The target is the LytTR family DNA-binding domain-containing protein from the Azotobacter group, and the binder is a nanobody.

Target sequence: MTRTTITALVRGKTVELPVDQVIYFKADCKYTAAVHQGGELILDETLKSLEADLSGRFLRIHRSTLVPLDRLVSISRDKNGSEYLLTLAGAPKPLPISRRKISQVRQAIAKRRSAA

Starting nanobody: EVQLVESGGGLVQPGGSLRLSCAASGVTLNILVVGWFRQAPGKGREFVATHVELVRGVRTNYADSVKGRFTISRDNAGNSVYLQMNSLRAEDTAVYYCLFKRVGYYPGEESKKYWGQGTQVTVSS

Co-folded model of the target and the binder:
Amino acid sequence: MTRTTITALVRGKTVELPVDQVIYFKADCKYTAAVHQGGELILDETLKSLEADLSGRFLRIHRSTLVPLDRLVSISRDKNGSEYLLTLAGAPKPLPISRRKISQVRQAIAKRRSAA
Amino acid sequence: EVQLVESGGGLVQPGGSLRLSCAASGVTLNILVVGWFRQAPGKGREFVATHVELVRGVRTNYADSVKGRFTISRDNAGNSVYLQMNSLRAEDTAVYYCLFKRVGYYPGEESKKYWGQGTQVTVSS
């Protein structure tokens, strides 16, 4: 059975967010956050555990960033040409891709386009 | 908007103690991450401690260099954050900054980090 929700705290109440509403997960300041249309949820999980739980649906593009495969759009370069950036559907800004992951991200984008 | 004021820094001898305070003014709703960072002369800003409100309760985290000596806490209203620093060493000398992180969930809410102005801690004989 594949995991379908994530659980977080908002104003003292437990909330569950469907995984398909997650734009991406990030690590920041010793916590993990799920980014979604309404903002960020703080999780009691690591990117490593989420990557394992959501294997096949999400891709680790950076040590601090885990993105869903079905939101991949394109790769670009920053103004200086020094790093690669991922355009992700629903994200307000492009996300950095670690150098070791560029080939894998390109392949995932190509696969998604040929399946459309 | 949220403004943060640190206090409690100063000059202290090695082995001494200090208690830093960080008071927030403005709306502190959905501030689920609070913490302390420090910056020594000629170095980058480094993590010291965080207090994170999670589904399973509060989780605190500490840099290895301060574990067992420093304790982060937050008052019941959530407007003030403290760092109790015991057994201070010369290498703890730095400007200490508090961090508040607002979590946005509902439409119209923003996720945002807030930093204080810093308070100097000097540990010297």

Everything said here about structure or binding was computed; none of it was measured. Residues are numbered sequentially along each chain.

## Trial 1: G104D

Variant G104D, scored against the target: a predicted loss in affinity. Binder G104 sits in CDR3, where its backbone hydrogen-bonded to the backbone of target E40, a strand residue. The model gave no reliable placement for D104, so the fate of that bond is unknown. A likely reason is size: glycine has no side chain, and any added one may crowd a backbone-to-backbone contact. The working design stayed as the starting nanobody.

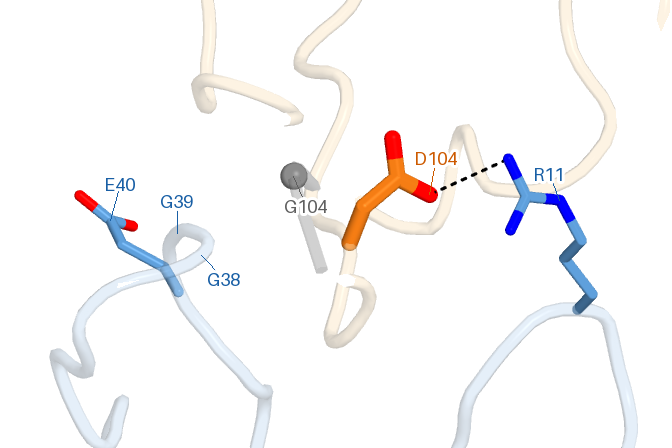
Close-up of G104D, with the old side chain in gray, the new one in orange and target residues R11, G38, G39 and E40 in blue. The close-ups each come from a single predicted structure, whose polar contacts are dashed; a bond that most other predictions lack is treated as absent in the text.

## Trial 2: N30S

For the N30S variant, the predicted strength of binding shrank. N30, in CDR1, lay against R11, a positively charged residue in a target loop. Serine is also polar but smaller, so it probably offered R11 less to touch. Its own contacts could not be read with any trust. The starting nanobody remained the working design.

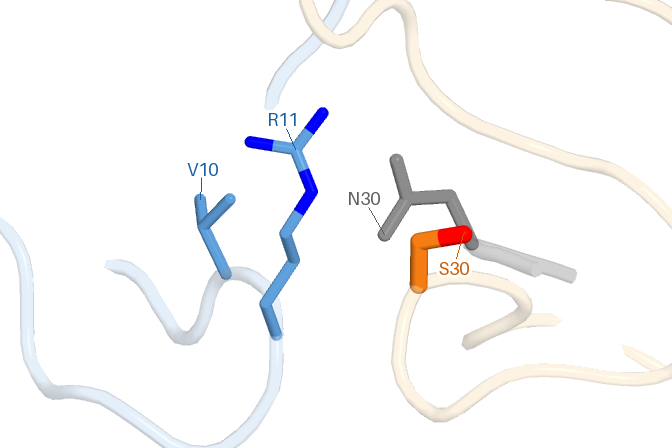
Close-up of N30S beside target residues V10 and R11.

## Trial 3: V55F

In simulations of the complex with the target, the V55F variant was predicted to bind less favorably than the working design. V55, in CDR2, nestled against T7, A8 and L9 on a target strand. Phenylalanine keeps the greasy character but is much larger, and the space there may be too tight for it. The model did not settle on a position for the new ring. V55 was kept.

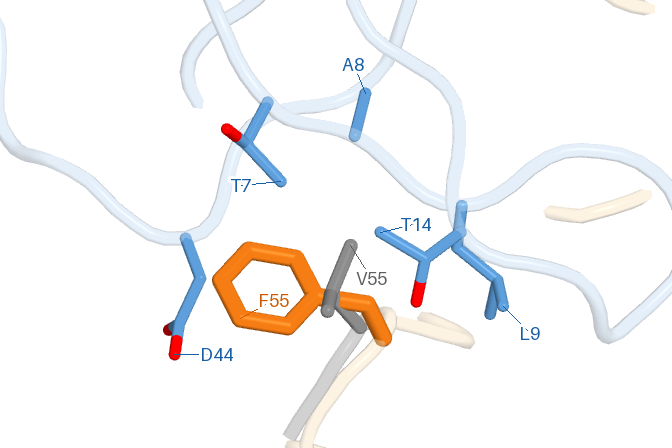
Close-up of V55F, with target residues T7, A8, L9, T14 and D44.

## Trial 4: L29F/V33Y/L54P/V103F

Scored the L29F/V33Y/L54P/V103F variant; predicted verdict, detrimental. Two substitutions fell in CDR1, where L29 touched target R11 and V33 touched Y31. L54, in CDR2, rested on D44, and V103, in CDR3, on I42. Three of the changes brought in aromatic rings and the fourth a rigid proline, but no dependable contacts were modelled for any of them. Because the four were tested together, the loss can't be assigned to one. None was carried forward.

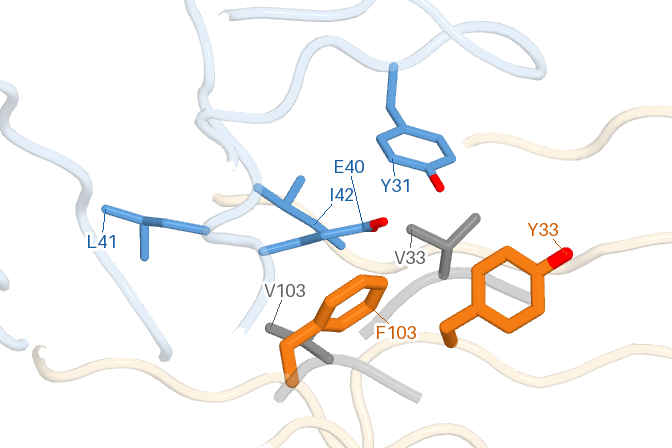
Close-up of V103F and V33Y, with target residues Y31, E40, L41 and I42.

## Trial 5: T50G

Binding verdict, T50G in the binder: worsened, by prediction. T50 is a CDR2 residue that only grazed C29 and K30 in a target loop. Glycine removes the side chain altogether, yet so slight a contact doesn't explain the loss, and the new interface was not clearly resolved. The working design kept T50.

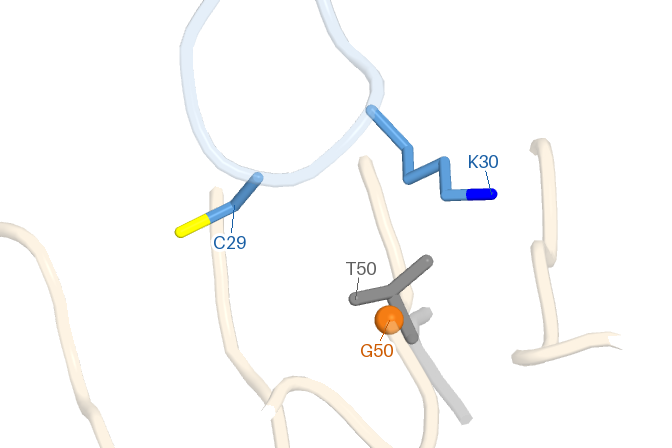
Close-up of T50G near target residues C29 and K30.

## Trial 6: G104K

For the G104K variant, the predicted binding affinity declined. This was the CDR3 glycine again, whose backbone paired with that of target E40. Lysine's positive charge might have been expected to suit the acidic E40, but the score fell as it had with the negatively charged aspartate. Bulk at this position, rather than the sign of the charge, is the reason that fits both. K104 itself had no trustworthy modelled position, and G104 was retained.

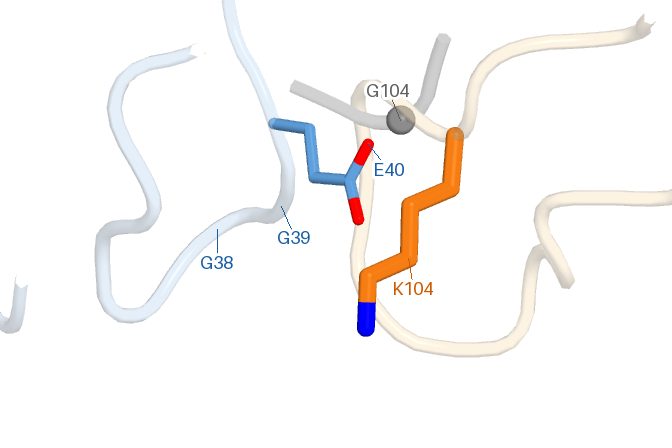
Close-up of G104K, with target residues G38, G39 and E40.

## Trial 7: T50L/L54R/R56P/Y105W

Variant T50L/L54R/R56P/Y105W, scored against the target: a predicted loss in affinity. Three substitutions were in CDR2: T50 brushed C29 and K30, L54 lay on D44, and R56 formed a salt bridge with D44. The fourth was in CDR3, where Y105 packed against V10, H36 and L41. Proline cannot replace the charge of R56, which may have contributed, though L54R placed a new arginine close by. The new contacts were unresolved and the effects can't be separated. The working design was unchanged.

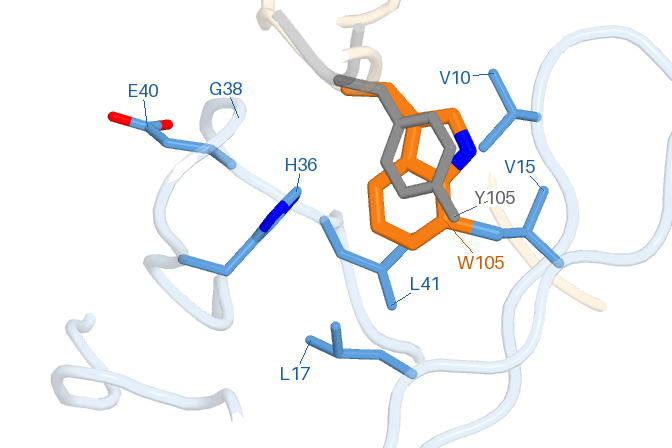
Close-up of Y105W, with target residues V10, V15, L17, H36, G38, E40 and L41.

## Trial 8: V55I

For the V55I variant, the predicted strength of binding shrank. V55 in CDR2 was still the residue resting on target T7, A8 and L9. Isoleucine is only slightly larger than valine and just as hydrophobic, so the drop suggests little spare room here, in line with the phenylalanine result. No clear pose emerged for I55, and valine stayed.

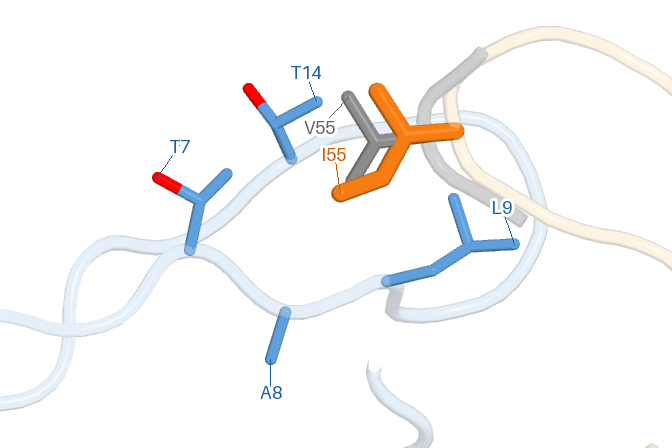
Close-up of V55I, with target residues T7, A8, L9 and T14.

## Trial 9: L29Y/N30L/Y105L/K113R

In simulations of the complex with the target, the L29Y/N30L/Y105L/K113R variant was predicted to bind less favorably than the working design. L29 and N30, neighbors in CDR1, both touched R11. In CDR3, Y105 packed on V10, H36 and L41, while K113 formed a salt bridge with D28. N30L removed a polar group facing a charged residue, and Y105L removed an aromatic ring; either could have hurt, whereas K113R kept its charge. The model left all four new contacts uncertain, and the set was dropped.

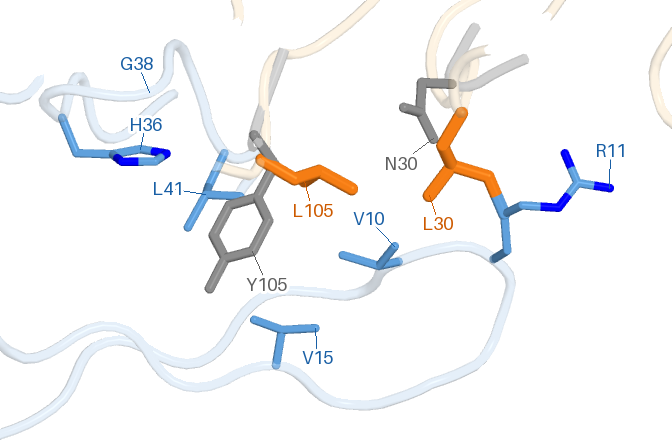
Close-up of Y105L and N30L, with target residues V10, R11, V15, H36, G38 and L41.

## Trial 10: N30D

Scored the N30D variant; predicted verdict, beneficial. N30 in CDR1 had merely packed against target R11. D30 kept that packing and added a salt bridge to R11, along with a side-chain hydrogen bond to R11's backbone. Opposite charges are the probable reason: aspartate is close to asparagine in size but carries the negative charge that R11 can pair with. Elsewhere, L32 now packed on L9, and the backbone of G104 gained a hydrogen bond to H36. N30D was carried forward into the new working design.

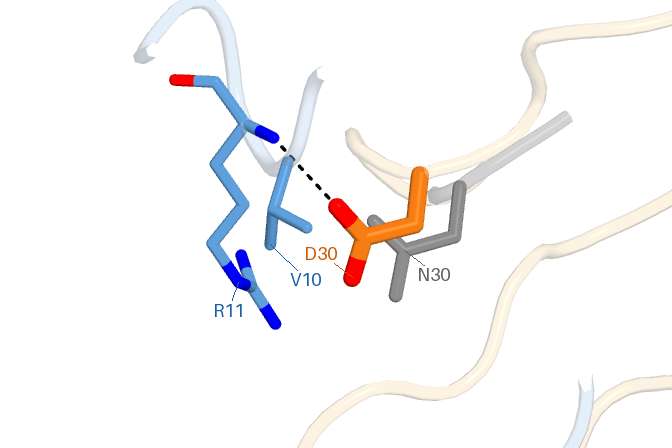
Close-up of N30D, with target residues V10 and R11.

## Trial 11: L32F/V55I/R56L/Y105M

Binding verdict, L32F/V55I/R56L/Y105M in the binder: much worsened, by prediction. In the working design, L32 (CDR1) packed on L9, and V55 (CDR2) on A8 and L9. R56 (CDR2) lay against D44, with a hydrogen bond from its backbone, and Y105 (CDR3) covered V10, V15 and L41. R56L gave up a positive charge beside an acidic residue, and Y105M gave up a ring, but the individual costs can't be told apart. None of the new contacts was well defined, and the working design with D30 stood.

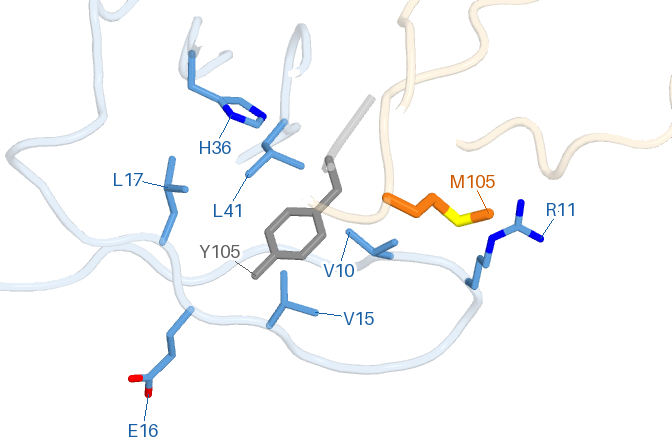
Close-up of Y105M, the variant laid onto the earlier design's pose, with target residues V10, R11, V15, E16, L17, H36 and L41.

## Trial 12: L54F/R59L/K101A/E109R

For the L54F/R59L/K101A/E109R variant, the predicted binding affinity declined sharply. In CDR2, L54 packed on I42 and D44, and R59 formed a salt bridge with D44. In CDR3, K101 packed on Y31 and formed a salt bridge with E40, while E109 only skimmed G38. R59L and K101A both removed charges that were paired with acidic target residues, a plausible source of the loss, though the bundle doesn't isolate either. The replacements had no firm modelled contacts. All four original residues were kept.

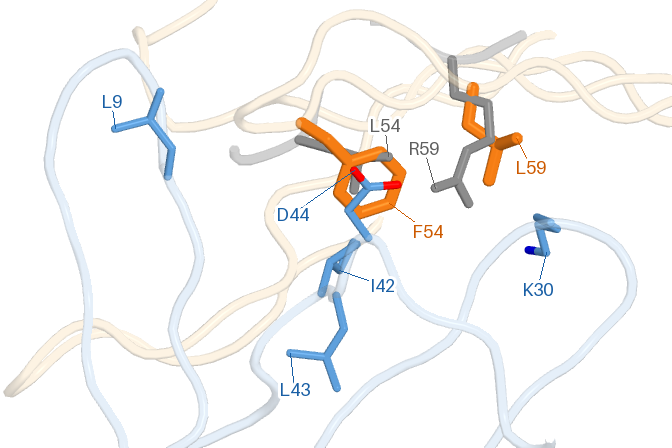
Close-up of L54F and R59L, with target residues L9, K30, I42, L43 and D44.

## Trial 13: Y105K

Variant Y105K, scored against the target: a large predicted loss in affinity. Y105, in CDR3, packed on V10, V15 and L41, a greasy patch of the target. Lysine replaced the aromatic ring with a flexible, charged chain, which probably suits such a patch poorly. This was a lone substitution, so the loss belongs to position 105, even though K105's own placement was unclear. Tyrosine stayed.

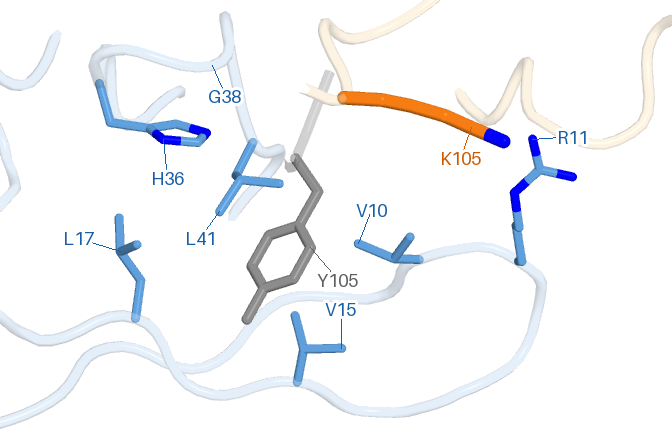
Close-up of Y105K, the variant laid onto the earlier design's pose, with target residues V10, R11, V15, L17, H36, G38 and L41.

## Trial 14: V103Q

For the V103Q variant, the predicted strength of binding grew greatly. V103 in CDR3 had only packed on I42. The side chain of Q103 hydrogen-bonded to the backbones of L9 and I42 and also packed on L41 and I42. The likely reason is that glutamine's polar end can satisfy strand backbone that valine could only lie against. L29 regained its packing on R11 and S111 gained a hydrogen bond to the backbone of E40, while the salt bridge between R59 and D44 was lost. V103Q joined N30D in the working design.

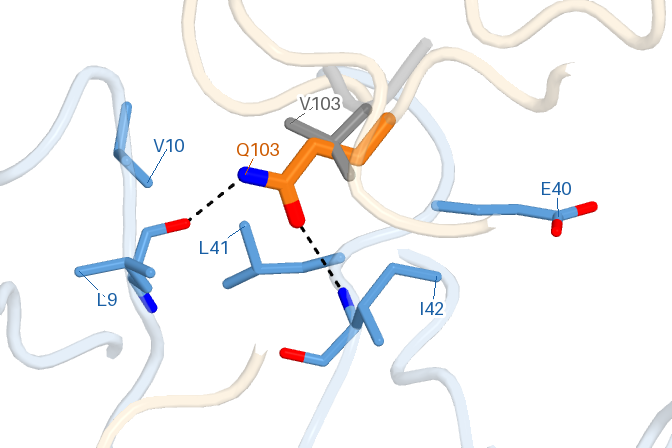
Close-up of V103Q, with target residues L9, V10, E40, L41 and I42.

## Trial 15: L32A/E53L/K101F/E109S

In simulations of the complex with the target, the L32A/E53L/K101F/E109S variant was predicted to bind more favorably than the working design. In CDR1, L32 had packed on L9 and I42; A32 kept only I42. In CDR2, residue 53 hardly met L9 before or after. In CDR3, F101 traded K101's packing on Y31 and salt bridge with E40 for packing on E40 and I42, and S109 lost E109's salt bridge with R11.

Around them, R59 recovered its salt bridge with D44, Y105 reached E16 and Y106 reached V10. Against that, D30 lost its hydrogen bond to R11's backbone, V52 its packing on Y31, and V55 its backbone hydrogen bond to D44. The added hydrophobic contact of F101 may have helped, but the gain belongs to the set. All four substitutions were carried forward.

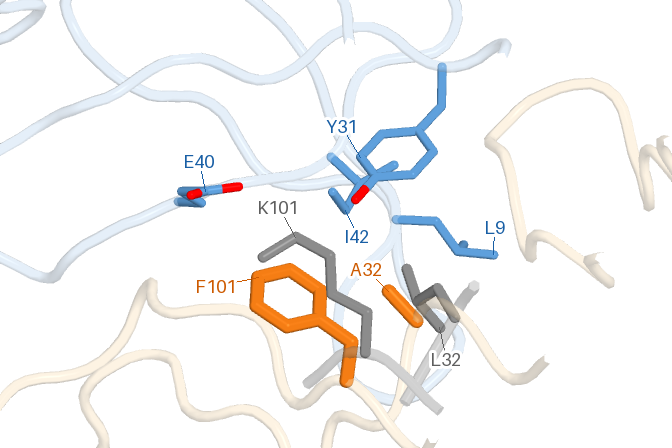
Close-up of K101F and L32A, with target residues L9, Y31, E40 and I42.

## Trial 16: Y105R

Scored the Y105R variant; predicted verdict, strongly detrimental. By now Y105 packed on V10, V15, E16 and L41, and its side chain hydrogen-bonded to the backbone of E16. Arginine might have been drawn to the acidic E16, but it lacks the aromatic ring, which seems to matter more. Its pose was not resolved, and Y105 remained.

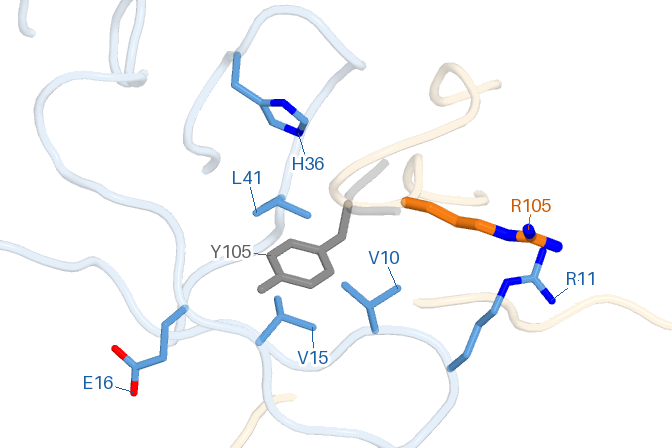
Close-up of Y105R, with target residues V10, R11, V15, E16, H36 and L41.

## Trial 17: Q103H

Binding verdict, Q103H in the binder: much worsened, by prediction. Q103 was packing on L41 and hydrogen-bonding through its side chain to the backbones of L9 and I42. Histidine is also polar, but its rigid ring has a different shape from glutamine's flexible chain and may not have kept both bonds. The model could not show which survived. The working design held on to Q103.

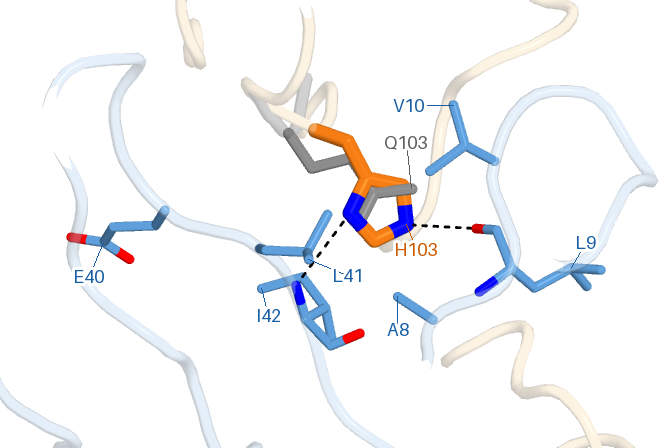
Close-up of Q103H, with target residues A8, L9, V10, E40, L41 and I42.

## Trial 18: Y105Q

For the Y105Q variant, the predicted binding affinity declined sharply. The tyrosine still covered V10, V15, E16 and L41 and bonded to E16's backbone. Glutamine is polar and uncharged, so charge alone can't account for the losses at this position; the missing ring is the simpler inference. Q105 had no dependable placement, and the working design was left alone.

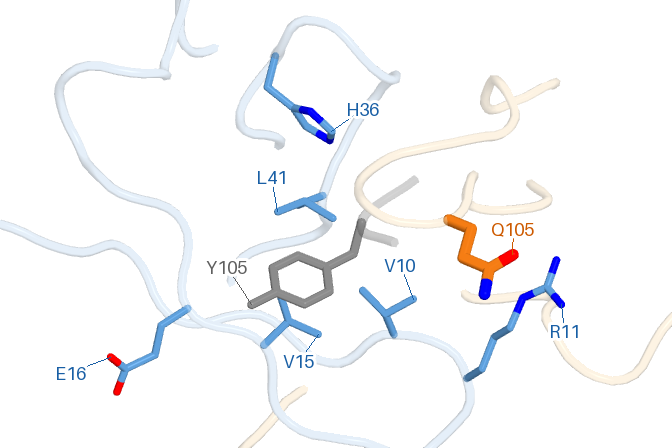
Close-up of Y105Q, with target residues V10, R11, V15, E16, H36 and L41.

## The final design

The best design overall was the one from trial 15, carrying N30D/L32A/E53L/K101F/V103Q/E109S. It was predicted to bind far better than the starting nanobody, with moderate confidence in its modelled interface.

Final nanobody: EVQLVESGGGLVQPGGSLRLSCAASGVTLDIAVVGWFRQAPGKGREFVATHVLLVRGVRTNYADSVKGRFTISRDNAGNSVYLQMNSLRAEDTAVYYCLFFRQGYYPGSESKKYWGQGTQVTVSS

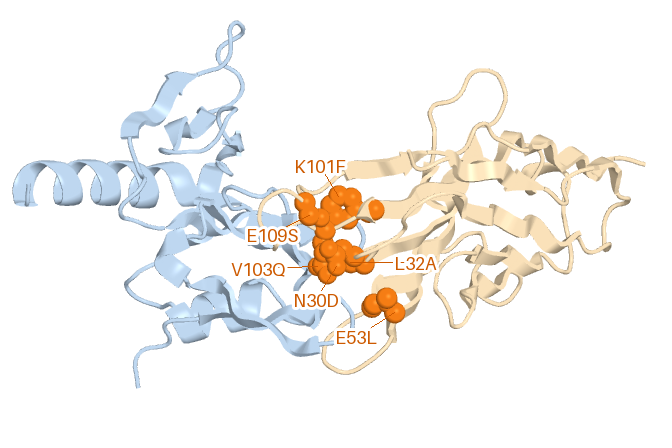
The whole final complex, with the target in pale blue, the binder in pale orange and the side chains that differ from the start as orange spheres.

## What this target wants from a binder

The predictions favor a CDR3 that reads the target's strands closely. Position 103 wants glutamine, able to bond to the backbones of L9 and I42; valine scored lower, and histidine lost the gain. Position 105 wants tyrosine over V10, V15, E16 and L41. Lysine, arginine and glutamine each failed there alone, while tryptophan, leucine and methionine failed only in company, so their own effects are less certain. Position 104 should stay glycine, since both side chains tried beside E40 cost affinity.

In CDR1, position 30 wants a negative charge to meet R11: aspartate helped where serine did not. In CDR2, position 55 wants valine against A8 and L9, and nothing larger. Arginines at 56 and 59 suit the acidic D44, though their replacements were tested only within groups, and the 59 salt bridge was absent from one improved design. Phenylalanine at 101 looks favorable beside I42, but it arrived with three other changes. T50 is best left alone, for reasons the contacts don't reveal.

What to avoid, on these predictions, is bulk at 55 and 104, and the loss of the ring at 105.